Nanobody substitutions against a translation elongation factor-like protein

The target is the translation elongation factor-like protein of Velamenicoccus archaeovorus.

Target sequence: MAEKEIGVISHYFGKVSVGIIALNDTLKAGETIHIKGAHDDFMQKVESMQIEHADVKEAKKGDAVGIKVAHPVHEHDKVYKIIA

Starting nanobody, numbered sequentially along the chain: QVKLQESGGGLVQPGESLTLSCAVSVRISSRFALGWYRQAPGKQREMVASISGSGRTYYLDSVKGRFTVSRDNTKNTVKLQMNSLKPEDTAIYYCNALYVYSGSWKQYWGQGTQVTVSS

Modelled complex:
Amino acid sequence: MAEKEIGVISHYFGKVSVGIIALNDTLKAGETIHIKGAHDDFMQKVESMQIEHADVKEAKKGDAVGIKVAHPVHEHDKVYKIIA
Amino acid sequence: QVKLQESGGGLVQPGESLTLSCAVSVRISSRFALGWYRQAPGKQREMVASISGSGRTYYLDSVKGRFTVSRDNTKNTVKLQMNSLKPEDTAIYYCNALYVYSGSWKQYWGQGTQVTVSS
């Protein structure tokens, strides 16, 4: 399965299970991402995305986008997009 | 409102060093992730380095080992030490701040500083 690095986790809000991705590529709702770091390694679908509490369907390079994460994440975990 | 002001850009020869500095207009705390992006002519902006509120760092693979990001919360500054500069490092470098608060976040950008490495 091919994947492309698209950014890093810049912050994790543990109370609401939201990870903030600092993007270095585009991301769309419905895509599958792989979050990988020293202690984290899992895949999930991006069901919704937020920028400053507004729902967005697409986020671009340089955006800080919030997503609900299935497992706890850590700062600077790498985020990859699955390319079918 | 958070304002970011970069300095330290310039024209250098390959192999030389530059230090970029970014002054932040408010007290920086563990609620700030700070970093540096760059944009070369005709290319999209890319993250070069970042430093989290807890002090963890990230580097773009092509600059790893040559660039060092640091922050000084008492001086409200973030710096990028750039060693062994190459022509492909030529770009406008932007300071970025990600402020996190109460389930929310906001990004701030500097105006950029030009770094030119002669070929």

All structures and binding effects here are predictions from computer-generated interfaces, not measurements.

1. How does T57N+Q107H, in CDR2 and CDR3, affect the starting binder, whose contacts are unknown because it cannot be placed reliably on the target? The design probably underperforms this parent sequence. Its own placement is also uncertain, so no contact explains the drop.

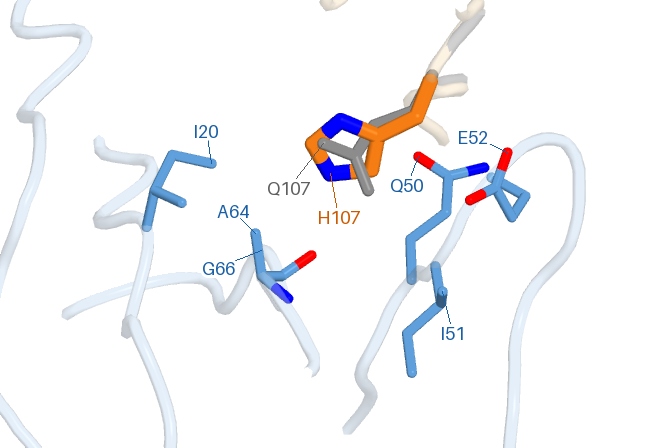
Q107H near target Ile20, Glu52 and Ala64, with the old binder laid onto the new pose (old side chain gray, new orange, target residues blue). Dashes in these pictures mark polar contacts in a single prediction; only those that persist from model to model count as bonds in the text.

2. Can S50L+S52D, replacing CDR2 serines with no established partners, out-bind the parent sequence? No, it is predicted to roughly tie. The binding mode stays unresolved, and neither substitution is kept.

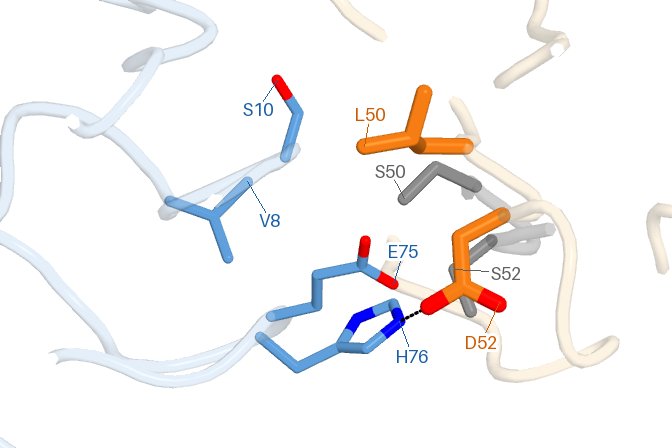
S50L+S52D beside target Val8, Ser10, Glu75 and His76.

3. Does W105Y, at a CDR3 tryptophan whose contacts are undefined, retain, exceed or fall short of the parent sequence's binding? It falls short in the prediction. The smaller ring may bury less surface, but there is no dependable structure to confirm that.

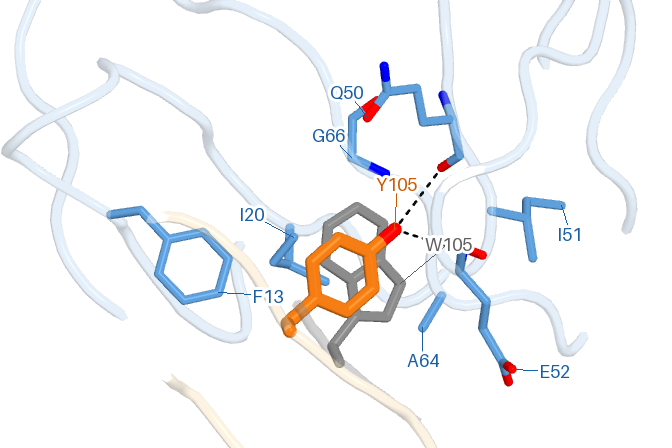
W105Y among target Phe13, Ile20, Gln50, Ala64 and Gly66.

4. Is S104A+K106S, at CDR3 residues with no assigned contacts, an upgrade or a downgrade for binding? A predicted downgrade. A hydroxyl and a positive charge leave their positions together, and the uncertain model cannot say which matters.

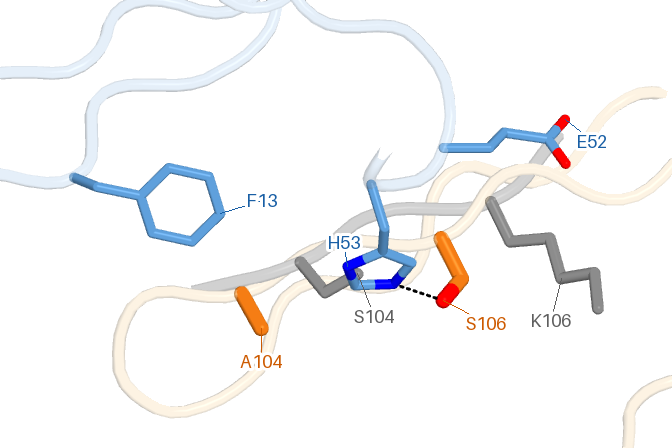
S104A+K106S with target Phe13, Glu52 and His53.

5. What does R56K+Y58T, at CDR2 residues whose partners are unknown, do to recognition of the target? Recognition is expected to suffer. Again no trustworthy contacts explain why, and the starting binder remains the parent sequence.

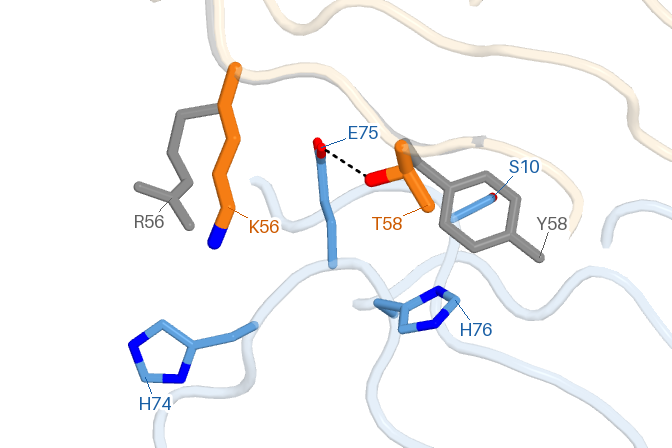
R56K+Y58T near target Ser10, Glu75 and His76, with the old binder laid onto the new pose.

6. True or false: with A33R+Y58W, at CDR1 and CDR2 residues lacking defined contacts, the binder no longer binds as well as the parent sequence? False; it is predicted to bind better, and it becomes the parent sequence. The complex now has a credible arrangement. Binder Arg33 forms a salt bridge with target Glu75, hydrogen-bonds to the Ser10 backbone, and both rests against and hydrogen-bonds to His11. Binder Trp58 lies against target Val8 and His76. A long cationic side chain and a broad ring plausibly anchor this mixed polar and nonpolar patch, though neither can take the credit alone.

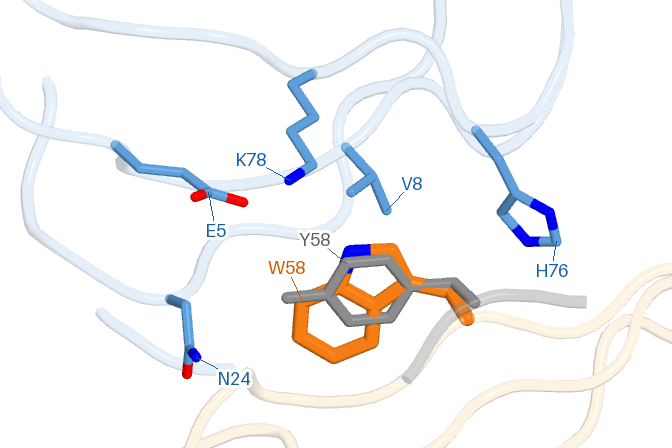
Y58W with target Glu5, Val8, Asn24, His76 and Lys78.

7. How does R56I+V100I affect the binder, given that its Arg56 grazes target Glu75 and His76 and its CDR3 Val100 sits against target His11 and Phe13? It probably underperforms the parent sequence and is dropped. The placement becomes uncertain. Losing a positive charge near Glu75 or crowding the target's rings could be responsible.

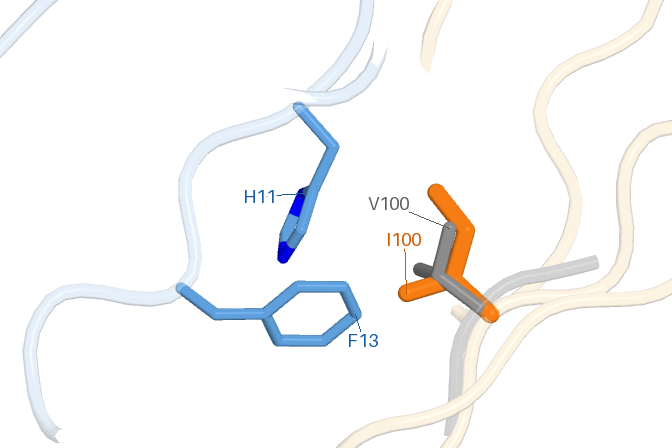
V100I beside target His11 and Phe13.

8. Can S50L, replacing a CDR2 serine that hydrogen-bonds to target His76, out-bind the parent sequence? Yes, the prediction says it can, and it is carried forward. Binder Leu50 only brushes target Val8, Ala22 and His76, while framework Met47 gains contact with target Asn24. Binder Asp61 no longer sits close to the like-charged target Glu5, and binder Gln107 loses its packing against target Ala64. Leucine may suit this partly nonpolar patch, or the gain may come from those wider shifts. Its earlier tie involved S52D and a different parent sequence.

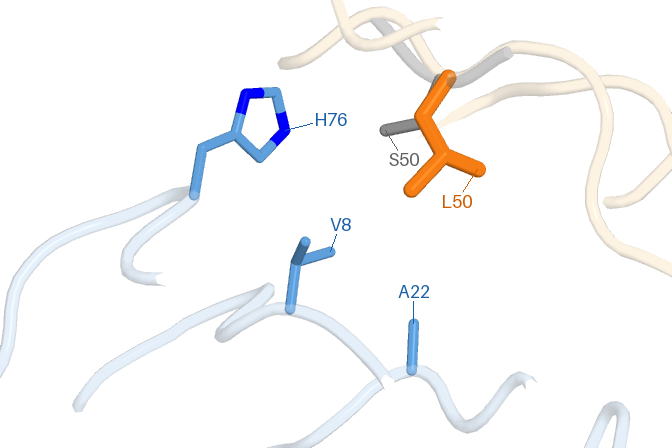
S50L with target Val8, Ala22 and His76.

9. With binder Arg56 skimming target Glu75 and His76, and binder Val100 against target His11, does R56W+V100Q retain, exceed or fall short of the parent sequence's binding? It is predicted to fall far short, and no reliable arrangement survives. As in design 7, position 56 loses its charge while position 100 grows, so the likely causes cannot be separated.

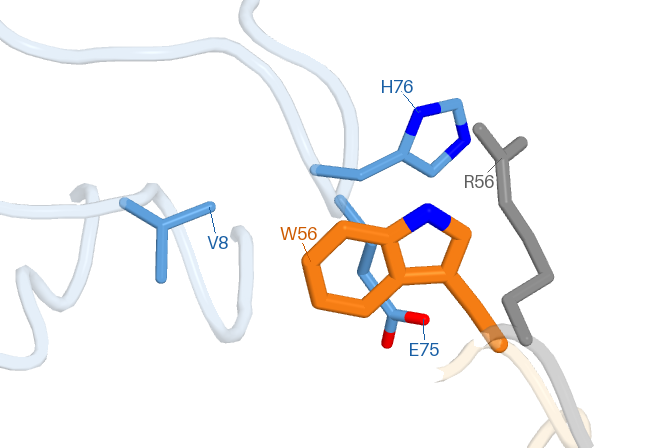
R56W near target Val8, Glu75 and His76.

10. Is L98Y, at a CDR3 leucine resting on target Ala64, an upgrade or a downgrade for binding? A large predicted downgrade. The binder can no longer be placed with confidence, perhaps because a rigid, hydroxyl-tipped ring does not fit the space leucine fills.

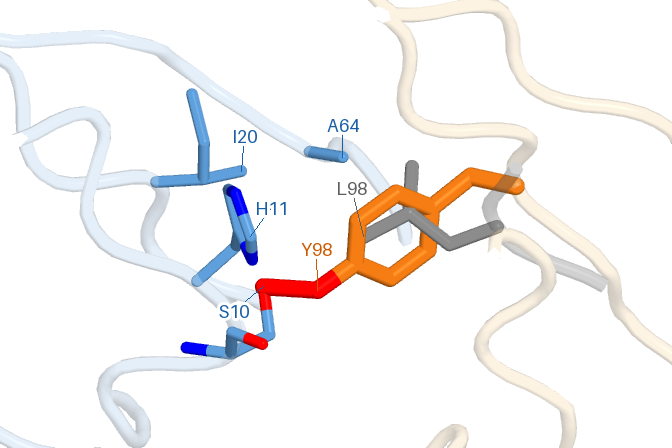
L98Y among target Ser10, His11, Ile20 and Ala64.

11. How does L50I+S52N change recognition, where binder Leu50 lightly meets target Val8, Ala22 and His76, and binder Ser52 grazes Glu75 and His76? Modelled recognition suffers. Binder Ile50 keeps the same light contacts and Asn52 hydrogen-bonds to target Glu75, so the contacts do not explain the loss. A plausible hydrogen bond does not guarantee a better design.

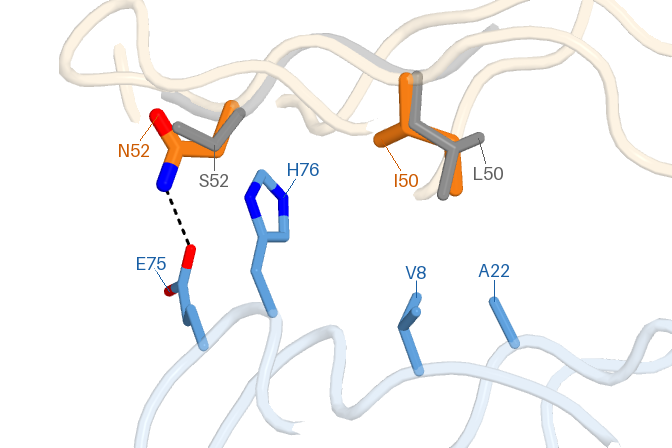
L50I+S52N with target Val8, Ala22, Glu75 and His76.

12. True or false: with R33Y+V100T, replacing the arginine that engages target Ser10, His11 and Glu75 and the valine against His11, the binder no longer binds as well as the parent sequence? True, its predicted binding is far weaker, and the parent sequence stands. No dependable new contacts emerge. Tyrosine cannot make the salt bridge, and threonine puts a hydroxyl at a packing site, so either could contribute.

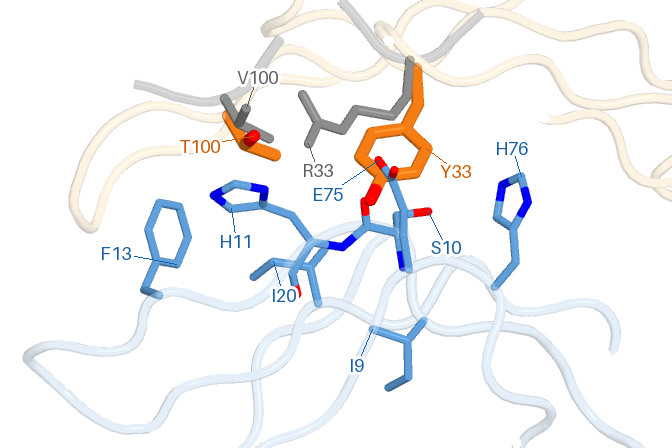
R33Y+V100T laid onto the earlier design's pose, near target Ser10, His11, Phe13 and Glu75.

13. How does S104T affect the binder, whose CDR3 Ser104 hydrogen-bonds to target His53? It probably outperforms the parent sequence and is kept. Binder Thr104 trades the hydrogen bond for packing against His53, which suggests that the added methyl offers the ring a useful surface.

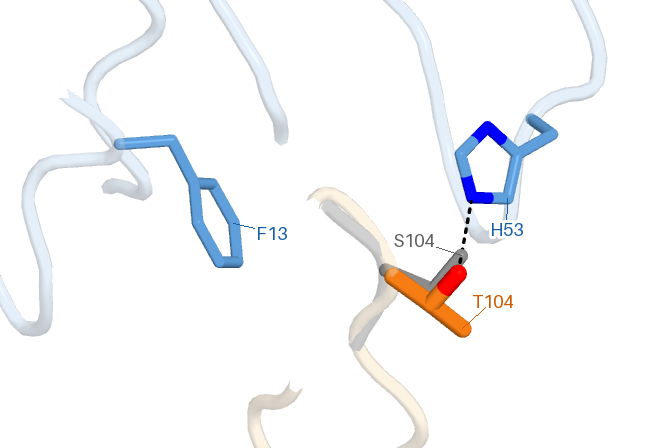
S104T beside target Phe13 and His53.

14. Can R56K+G103Y out-bind the parent sequence, in which Arg56 skims target Glu75 and His76 and CDR3 Gly103 just reaches target Phe13 and His53? Yes, it is predicted to, and both substitutions are carried forward. Binder Lys56 keeps the charge and the light contacts, while Tyr103 lies against target Phe13, Lys15 and Val16. Elsewhere, binder Gln107 regains target Ala64, binder Val100 loses target Phe13, and binder Asp61 again nears target Glu5. The added aromatic surface is a plausible source of the gain, but neither substitution is tested alone.

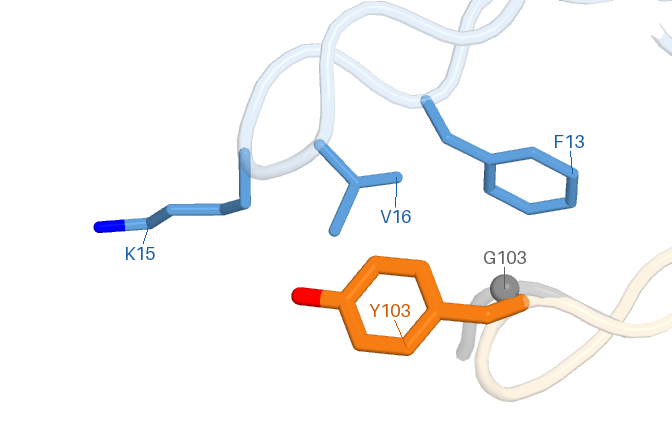
G103Y with target Phe13, Lys15 and Val16.

15. With binder Leu50 brushing target Val8, Ala22 and His76, and binder Val100 on target His11, does L50Q+V100H retain, exceed or fall short of the parent sequence's binding? Its computed binding falls far short. Binder Gln50 still grazes target Val8 and Ala22, and binder His100 still meets His11. However, hydrogen bonds vanish between binder Arg33 and the target Ser10 backbone, and between binder Ser52 and target Glu75. The more polar replacements may disturb that network, outweighing a new contact of binder Trp105 with target Val65 and relief of the repulsion near target Glu5.

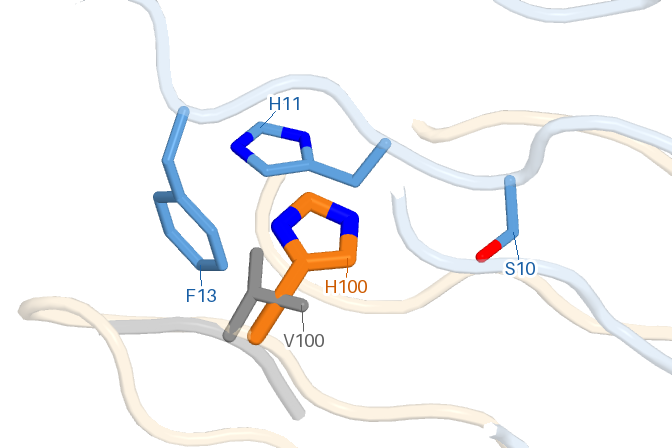
V100H near target Ser10, His11 and Phe13.

16. Is L50N+W105F an upgrade or a downgrade, when binder Leu50 has those same light contacts and Trp105 covers target Phe13, Ile20, Gln50, Ala64 and Gly66 while hydrogen-bonding to the Ala64 backbone? A large predicted downgrade. Binder Asn50 hydrogen-bonds to target His76. Binder Phe105 meets target Ile20, Ile51, Ala64 and Val65 but loses Phe13 and the backbone hydrogen bond, and binder Leu98 parts from Ala64. Phenylalanine lacks tryptophan's breadth and ring NH, which may matter, as may the polar residue at position 50.

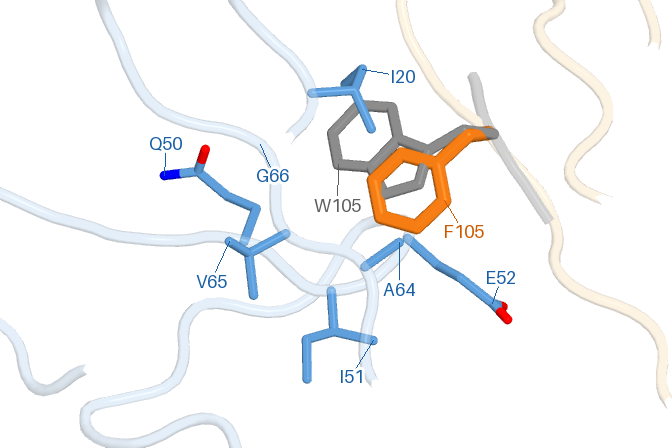
W105F among target Ile20, Gln50, Ile51, Ala64, Val65 and Gly66.

The best overall is design 14, carrying A33R+S50L+R56K+Y58W+G103Y+S104T. It is predicted to bind far better than the starting nanobody, with moderate confidence in the modelled interface.

Final sequence: QVKLQESGGGLVQPGESLTLSCAVSVRISSRFRLGWYRQAPGKQREMVALISGSGKTWYLDSVKGRFTVSRDNTKNTVKLQMNSLKPEDTAIYYCNALYVYSYTWKQYWGQGTQVTVSS

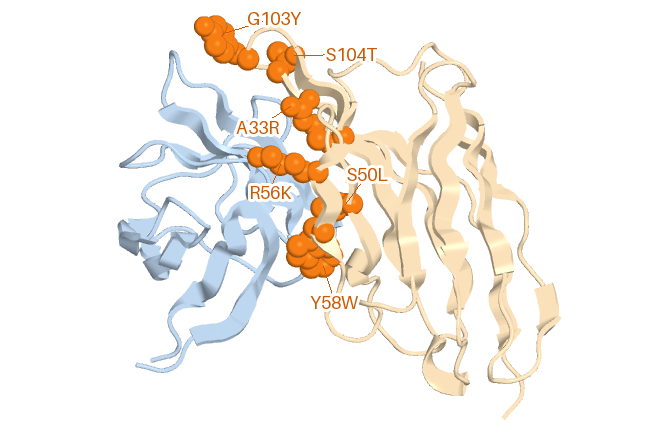
The whole final complex, with the target pale blue, the binder pale orange and the side chains that differ from the start as orange spheres.

What does this target want from a binder? Around target Ser10, His11 and Glu75, the predictions favor polar partners: binder Arg33, with its salt bridge and hydrogen bonds, and the small Ser52. Beside target Val8 and His76, they favor the hydrophobic binder residues Leu50 and Trp58, although Trp58 is only tested together with Arg33.

In CDR3, they favor broad aromatics at 103 and 105 around target Phe13, threonine at 104 against target His53, and aliphatic Leu98 and Val100. Binder Lys106 adds a salt bridge to target Glu52, and binder Gln107 a hydrogen bond to the target Gly62 backbone, while framework Gln44, Met47 and Trp109 extend the packing.

The predictions most directly disfavor tyrosine at binder positions 98 and 105. On the weaker evidence of paired substitutions, they also disfavor replacing Arg33 or Val100, removing the positive charge at 56 or 106, and putting a polar amide at 50.